# Side-chain edits at an antibody interface with an EF-hand protein

The starting design is an antibody Fv that lies mainly against the helices of an EF-hand domain-containing protein from Cyanobacteriota.

Target: MVTQIMVQPSSWVEAGIQIQKVRGLNLFKFTDELQTHLEMLLDKHKDNTLTEAEAAEFAGITELDRIFTLINARMIAESPVTTRDN

Starting design: VH: QVQLVQSGAEVKKPGASVKVSCKASGYSLSRYAINWMRQAPGQGLEWMGWISLALSQTTYADKFQGRVTFTLDTSISTAYMELSRLRSDDTAVYYCARARGRLVSFMNGFDIWGQGTLVTVSS VL: DVVMTQSPLSLPVTLGQPASISCRSSQSLLSEDIFSVLHWYLQKPGQSPQLLIYLLFMLASGVPDRFSGSGSGTDFTLKISRVEAEDVGVYYCMQLNEYSATFGQGTKLEIK

The predicted pose of the binder on its target:
């Protein structure tokens, strides 16, 4: 009997992350689909009603948010930003 | 309407403690980190630390470690900051602020601020 | 600890003219040990601070595009292309990382 399959964070790495161009920089953001799913998990986290699979998925998505936030911040800090003149 | 509303001004004696409340409305306190700052009269802003339910993490600035405690009560959507062993140089306006970003990305700055709570410490 | 130093500390500006505020960090925000980012806040008279610019150049919601941020390494700049009366207040830069935040001393902008 195969054990219940947990939702893997890697599926969200491929489908849940998109690139947005901002002032000439390629920055990462969550797709609307991932963001909506995360908000559902956050509600269950607040209520302590996450299943074991949902808790693993929530932890994985939380780590993705942290990683891509840090990557975006470093890309911005390492690149000169051109100031527009009026 | 997303907002943070803080408790009223307080006058305390040296050696006492103060507990400032910060009530969130228009959003879920469990989804965004709360940062605490203070501003002494005529002075600039000073960060005191932050708390995140989603990350199950609390960080206190070194200067306040051992004197400050942050707590959350999600049932009434309220964050608390308690500062103990007050000194006259703790006189300041204390602010709570929400970290920008849905998940708890503490790197995104503070987009919603409470109105401030004046705490006066005098003998 | 990272120290953030602003200049000038007082900035009288003629209405409609540009303004520029500098912020310098005591060490590069590109440290390999800790990722640090830079934000800007405005505290109008009698009000709480408000976020103006996050992540160096990103305008916060509702902030007009006459505000801009730039810089790298240790030197950062906030510019206002045309100062309006509502821009009066104290401007703070802030470095933020995983462990701490540090504000500059503030720059008081006034209409002269």
């Amino acid at each position: 009997m195969v054990t219940q399959i947990m939702v893997q964070p890697s599926s969200w790495v491929e489908a849940g992350i998109q690139i947005q161009k901002v002032r000439g920089l390629n920055l990462f953001k969550f797709t609307d689909e991932l963001q909506t799913h995360l908000e559902m998990l956050l509600d269950k986290h607040k209520d302590n009603t996450l299943t074991e699979a949902e808790a693993a998925e929530f932890a994985g998505i939380t780590e993705l948010d942290r990683i891509f936030t840090l990557i975006n911040a470093r890309m911005i800090a390492e690149s000169p930003v051109t100031t527009r003149d009026n | 309407q997303v907002q943070l509303v803080q408790s009223g001004a307080e006058v305390k004696k040296p050696g006492a403690s103060v507990k400032v409340s910060c009530k969130a409305s228009g959003y879920s306190l469990s989804r965004y980190a709360i940062n605490w700052m203070r501003q002494a009269p005529g002075q600039g802003l000073e960060w005191m630390g932050w708390i995140s339910l989603a990350l199950s993490q609390t960080t206190y600035a070194d200067k306040f470690q051992g004197r400050v405690t942050f707590t959350l009560d999600t049932s009434i959507s309220t964050a608390y900051m308690e500062l103990s062993r007050l000194r006259s140089d703790d006189t300041a306006v204390y602010y709570c602020a929400r970290a920008r970003g849905r998940l708890v990305s503490f790197m995104n700055g503070f987009d919603i601020w409470g109105q401030g709570t004046l705490v006066t410490v005098s003998s | 600890d990272v120290v953030m130093t602003q200049s000038p500390l007082s900035l009288p500006v003629t209405l409609g003219q540009p303004a520029s505020i500098s912020c310098r960090s005591s060490q590069s925000l590109l440290s390999e040990d800790i990722f640090s980012v830079l934000h800007w806040y405005l505290q109008k008279p009698g009000q709480s601070p408000q976020l103006l610019i996050y992540l160096l150049f990103m305008l916060a919601s509702g902030v007009p595009d006459r505000f801009s941020g730039s810089g790298s390494g240790t030197d950062f700049t906030l510019k206002i292309s045309r100062v309006e009366a509502e821009d009066v207040g104290v401007y703070y830069c802030m470095q933020l990382n995983e462990y701490s935040a540090t504000f500059g001393q503030g720059t008081k902008l006034e209409i002269k």

Numbering is sequential along each chain, and binder residues are marked VH or VL. VH Arg31 and Arg102 form salt bridges with target Asp43 and Glu39, respectively, while VH Leu103 rests against target Leu38, Leu42 and Asp65. VL covers target Leu70, Ala73, Ile76 and Ala77 with hydrophobic side chains, and VL Glu98 pairs with target Arg66.

Each variant is built on the template, the best design so far. All structures and binding effects are computed, not measured.

## VH arginine 31 to lysine

The variant changing VH arginine 31 to lysine is predicted to bind more strongly than the template. In CDR-H1, arginine pairs with target Asp43 and hydrogen-bonds to the Glu39 backbone. Lysine forms salt bridges with both acids and touches Leu42, which may outweigh a backbone hydrogen bond lost between VL Phe57 and target Arg23. The edit is kept.

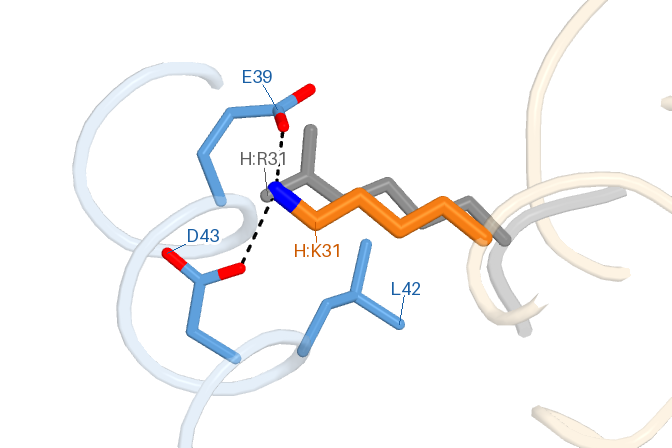
VH arginine 31 (gray) to lysine (orange), with target Glu39, Leu42 and Asp43 in blue. Only one of the repeated predictions is pictured each time, with dashes for its possible hydrogen bonds; a bond that most other predictions lack is treated as absent in the text.

## VH serine 105 to threonine

Judged against the template, VH serine 105 to threonine weakens predicted binding and is dropped. This CDR-H3 serine hydrogen-bonds to target Asp65 and Thr69. Threonine's extra methyl may crowd the site, but the variant cannot be placed reliably.

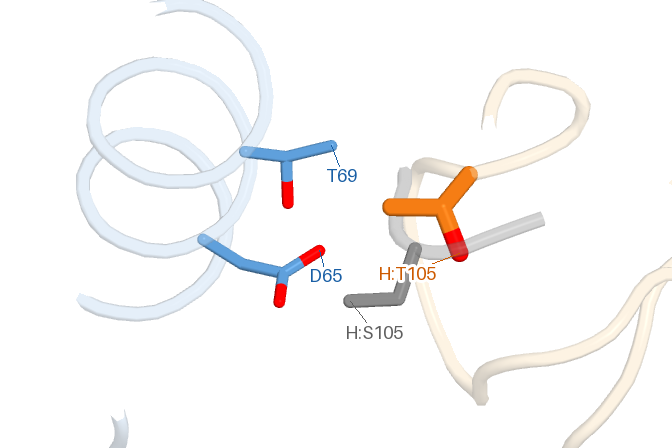
VH serine 105 to threonine, with target Asp65 and Thr69.

## VH leucine 103 to phenylalanine

With VH leucine 103 changed to phenylalanine, the Fv is a far worse predicted binder than the template, which stays. In CDR-H3, leucine fits among target Leu38, Phe58, Thr62 and Asp65. A rigid ring may be too bulky here, though no dependable pose confirms this.

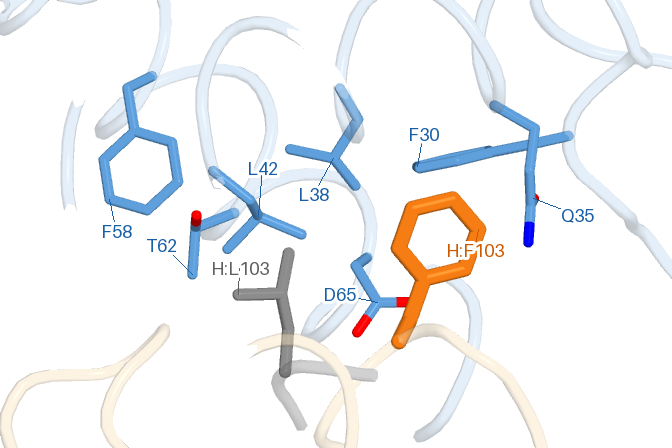
VH leucine 103 to phenylalanine, with target residues including Leu38, Phe58, Thr62 and Asp65.

## VH serine 105 to tyrosine

The VH serine 105 to tyrosine variant is expected to bind more weakly than the template and is set aside. Tyrosine's hydroxyl probably sits too far out to reproduce serine's bonds to target Asp65 and Thr69, but the pose is uncertain.

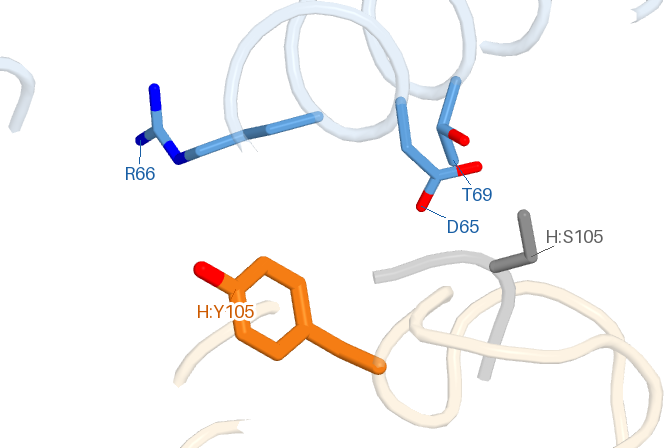
VH serine 105 to tyrosine, overlaid on the earlier design's pose, with target Asp65, Arg66 and Thr69.

## VL phenylalanine 35 to valine

Relative to the template, VL phenylalanine 35 to valine greatly improves predicted binding. This CDR-L1 position trades target Leu70 for Ala73 and keeps Arg74. VL Leu29 also gains contact with target Ala77, VL Leu30 with target Arg74, and VH Val104 with target Asp65, suggesting that the smaller residue lets the Fv settle closer. This becomes the template.

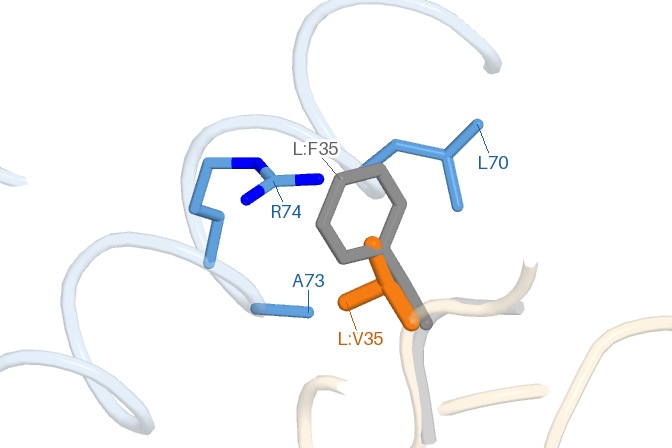
VL phenylalanine 35 to valine, with target Leu70, Ala73 and Arg74.

## VL glutamate 98 to isoleucine

The VL glutamate 98 to isoleucine variant is modelled as a much poorer binder than the template. From CDR-L3, glutamate forms a salt bridge with target Arg66 and touches Leu70. Isoleucine holds no stable contact, and the lost charge pair is the likely cost. Glutamate stays.

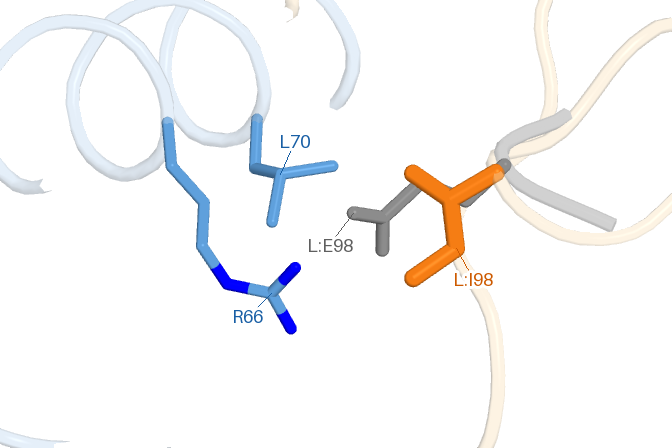
VL glutamate 98 to isoleucine, with target Arg66 and Leu70.

## VH alanine 54 to tyrosine

The VH alanine 54 to tyrosine variant is expected to bind far more weakly than the template and is dropped. In CDR-H2, alanine grazes target Leu42, His45 and Phe58. Tyrosine lies against Leu42, but VH Arg102 loses that residue, VH Lys31 its bridge to target Glu39, and VH Val104 its contact with target Thr69. The ring may wedge the surfaces apart.

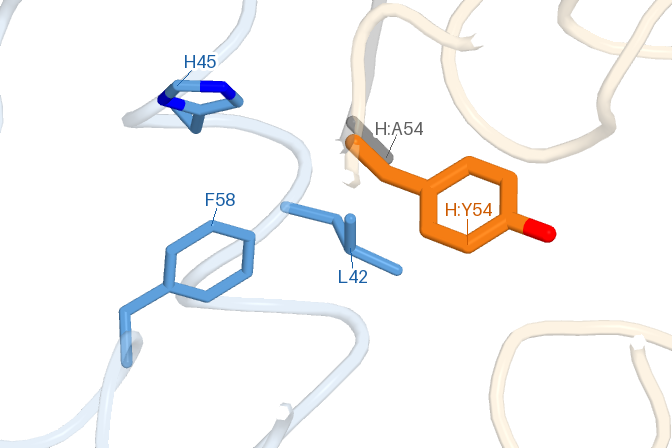
VH alanine 54 to tyrosine, with target Leu42, His45 and Phe58.

## VH leucine 103 to isoleucine

Compared with the template, VH leucine 103 to isoleucine reduces computed binding. Isoleucine keeps target Leu38 and Thr62 but loses Asp65, and VH Val104 loses target Thr69. Since the two side chains are isomers, shape probably matters here. Leucine stays.

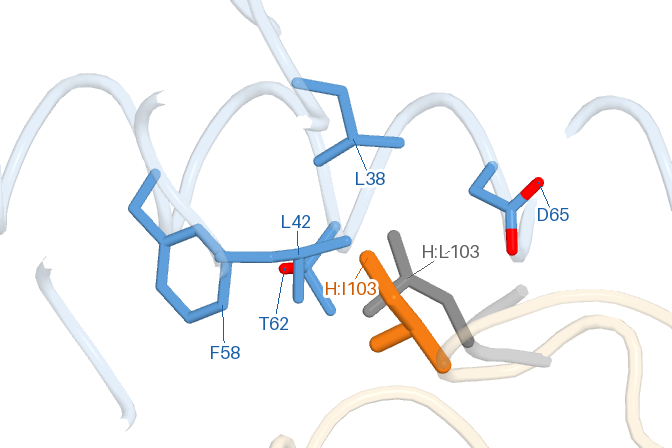
VH leucine 103 to isoleucine, with target residues including Leu38, Thr62 and Asp65.

## VH alanine 54 to valine

Changing VH alanine 54 to valine gives a worse predicted binder than the template, so alanine remains. Valine only brushes target Leu42 and Thr62. VH Leu53 loses its backbone hydrogen bond to target His45, while VH Ser30 and Leu103 lose target Lys46 and Thr62, respectively. Even modest bulk seems to disturb the neighbours.

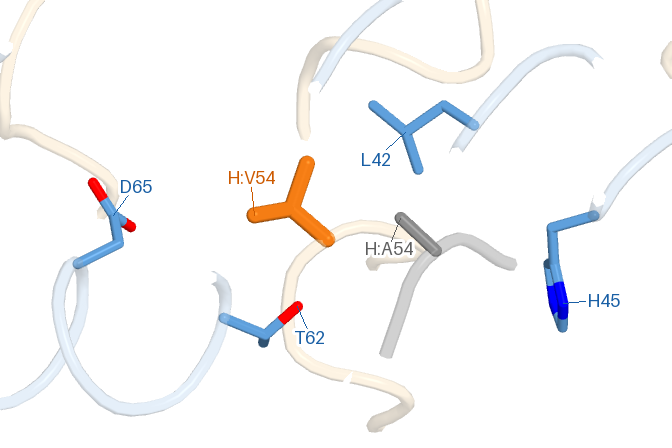
VH alanine 54 to valine, with target Leu42, His45, Thr62 and Asp65.

## VL leucine 30 to histidine

The VL leucine 30 to histidine variant is predicted to bind less strongly than the template and is not kept. This CDR-L1 leucine spans target Arg74, Ala77 and Glu78. Histidine misses Glu78, perhaps because its flat ring follows the surface less well.

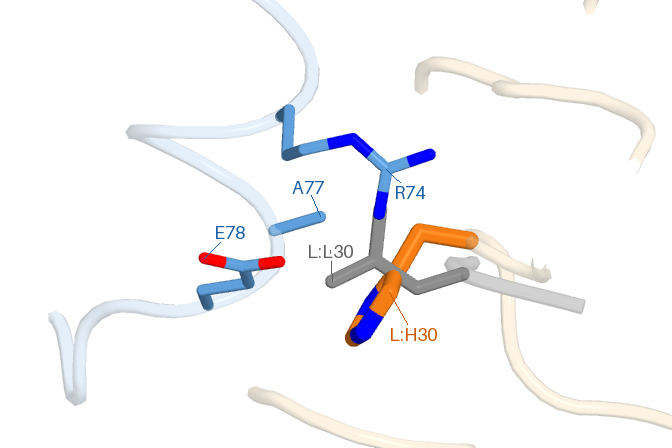
VL leucine 30 to histidine, with target Arg74, Ala77 and Glu78.

## VH valine 104 to lysine

Against the template, VH valine 104 to lysine leaves predicted binding about the same and is not adopted. This CDR-H3 position keeps its backbone hydrogen bond to target Asp65 and its packing against Arg66 and Thr69. Losing packing with Asp65 and placing a positive charge near Arg66 apparently cost little overall.

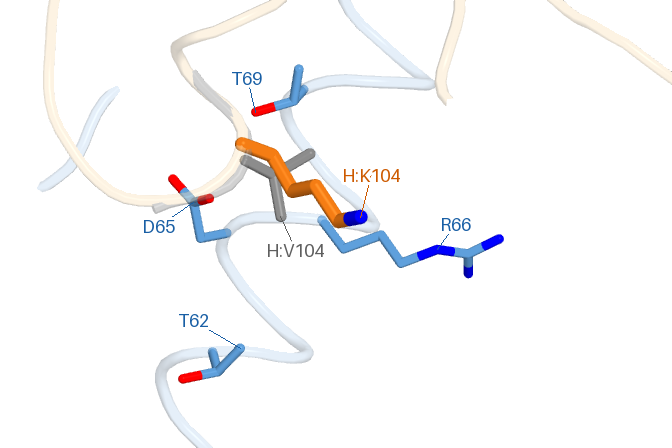
VH valine 104 to lysine, with target Thr62, Asp65, Arg66 and Thr69.

## VH leucine 103 to lysine

The VH leucine 103 to lysine variant is computed to be a far worse binder than the template and is dropped. Lysine keeps target Asp65 but loses Leu38 and Thr62, plausibly because charge suits this partly hydrophobic site poorly. VH Arg102 and Val104 also lose contacts, and gains at VH Thr74 and Phe106 do not compensate.

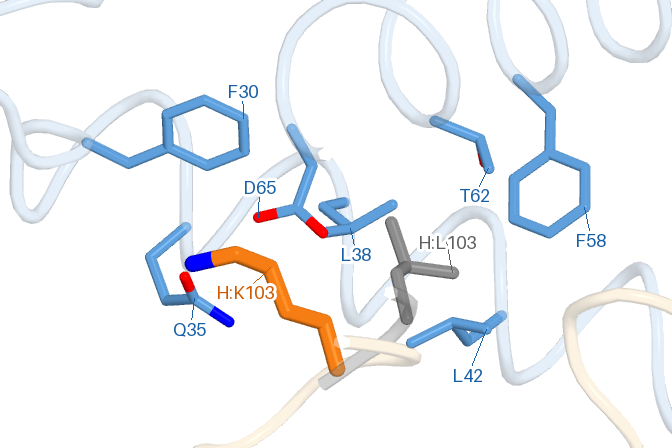
VH leucine 103 to lysine, with target residues including Leu38, Thr62 and Asp65.

## VH serine 105 to histidine

The VH serine 105 to histidine variant is expected to show weaker binding than the template, which stays. In this template serine only skims target Asp65, as does histidine. VH Arg102 loses target Leu42, but the local contacts do not explain the result.

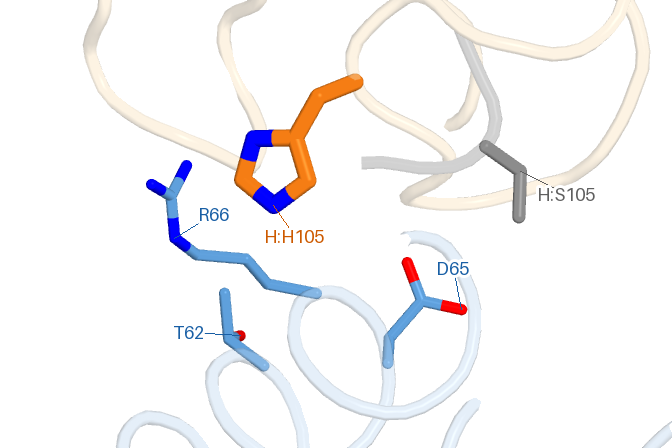
VH serine 105 to histidine, with the old binder overlaid on the new pose beside target Thr62, Asp65 and Arg66.

## VH leucine 55 to histidine

Judged against the template, VH leucine 55 to histidine diminishes predicted binding and is set aside. In CDR-H2, histidine packs against target Thr62, which leucine hardly reaches. VH Leu103 gains target Leu42, but losses probably dominate: VH Lys31 no longer bridges to target Glu39, and VH Arg102 and Val104 lose some packing.

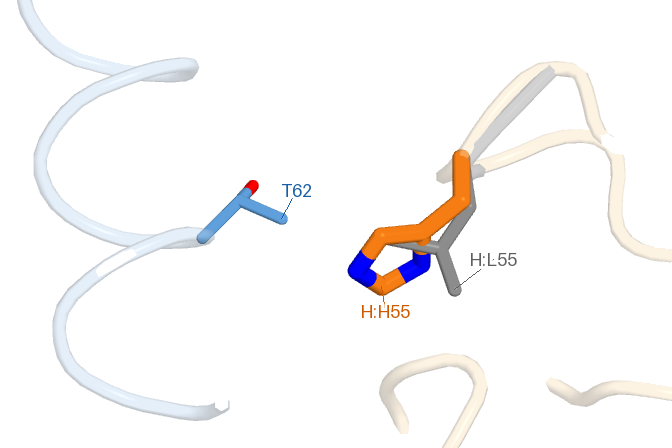
VH leucine 55 to histidine, with target Thr62.

## VH valine 104 to tyrosine

The VH valine 104 to tyrosine variant is a better predicted binder than the template. Tyrosine preserves the backbone hydrogen bond to target Asp65 and the packing against Asp65, Arg66 and Thr69, and also reaches Thr62. Wider coverage of the helix likely explains the gain. The edit is kept.

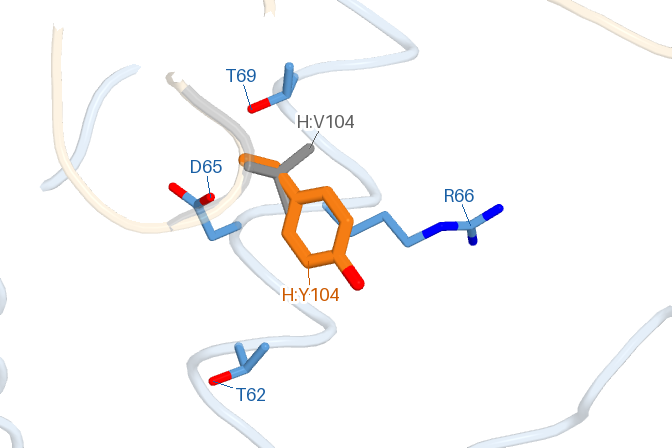
VH valine 104 to tyrosine, with target Thr62, Asp65, Arg66 and Thr69.

## VL leucine 30 to serine

The VL leucine 30 to serine variant is expected to bind on par with the template. Serine gives up packing against target Arg74 and Ala77 but hydrogen-bonds to Arg74 and Glu78. VL Ser31 adds a backbone hydrogen bond to target Arg74, while VL Leu29 loses target Ala77. Polar gains seem to balance lost packing, and leucine stays.

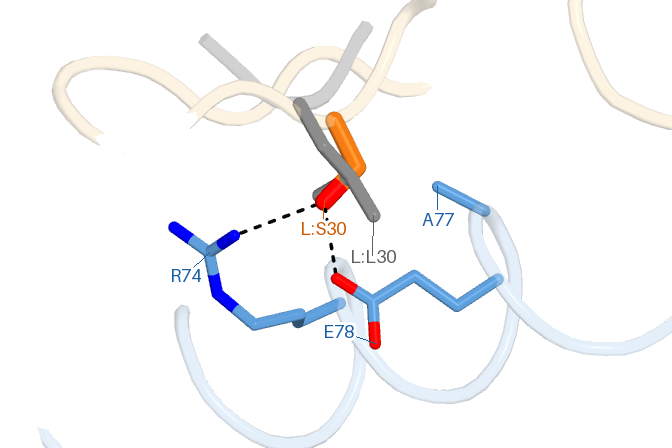
VL leucine 30 to serine, with target Arg74, Ala77 and Glu78.

## VH arginine 102 to methionine

Relative to the template, VH arginine 102 to methionine makes little difference to computed binding and is not adopted. This CDR-H3 arginine bridges to target Glu39 and touches Leu42, whereas methionine simply rests against Glu39. New contacts from VL Leu56 to target Val81 and VL Phe57 to target Val22 may offset the loss.

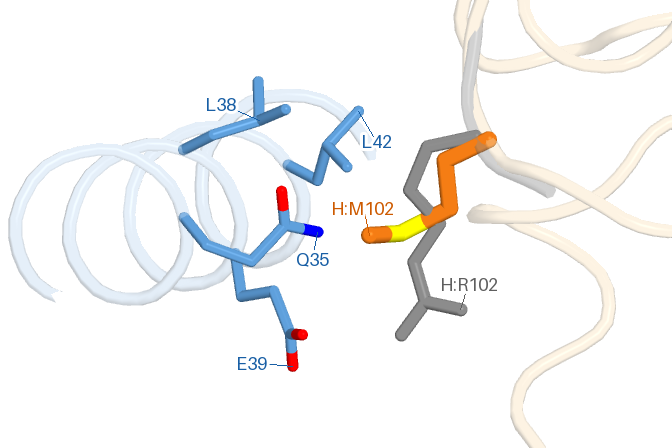
VH arginine 102 to methionine, with target Gln35, Leu38, Glu39 and Leu42.

## The final design and what the target wants

The best design combines VH arginine 31 to lysine, VL phenylalanine 35 to valine and VH valine 104 to tyrosine. It is predicted to bind far better than the start, with a confidently modelled interface.

Final design: VH: QVQLVQSGAEVKKPGASVKVSCKASGYSLSKYAINWMRQAPGQGLEWMGWISLALSQTTYADKFQGRVTFTLDTSISTAYMELSRLRSDDTAVYYCARARGRLYSFMNGFDIWGQGTLVTVSS VL: DVVMTQSPLSLPVTLGQPASISCRSSQSLLSEDIVSVLHWYLQKPGQSPQLLIYLLFMLASGVPDRFSGSGSGTDFTLKISRVEAEDVGVYYCMQLNEYSATFGQGTKLEIK

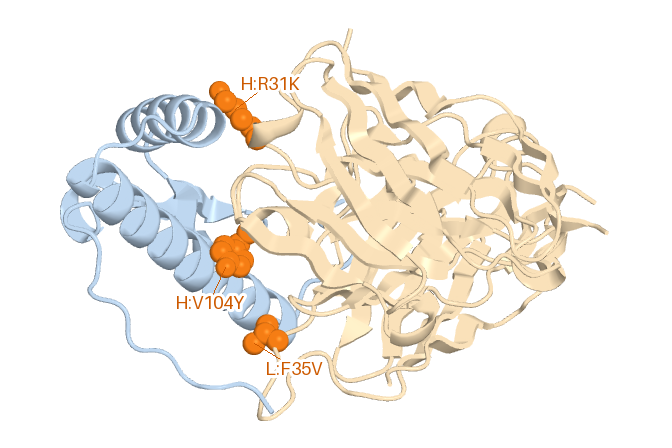
The final complex, with the target pale blue, the binder pale orange and side chains that differ from the start as orange spheres.

The predictions favor an interface carried by closely fitted CDR-H3 side chains: leucine at VH 103 against target Leu38 and Thr62, and tyrosine at VH 104 along the target helix from Thr62 to Thr69. They also favor complementary charges, with VH Lys31 facing target Glu39 and Asp43, and VL Glu98 facing target Arg66. The salt bridge from VH 102 appears replaceable.

Near target Ala73 and Arg74, compact valine is preferred to phenylalanine at VL 35, while VL 30 accepts either leucine's packing or serine's hydrogen bonds. Hydrophobic CDR-L2 residues cover target Val22, Leu25 and Ile76, though no variant tests them.

The predictions argue against enlarging VH Ala54 or Ser105, reshaping or charging VH Leu103, swapping VL Glu98 for a hydrophobic residue, and placing histidine at VH 55 or VL 30.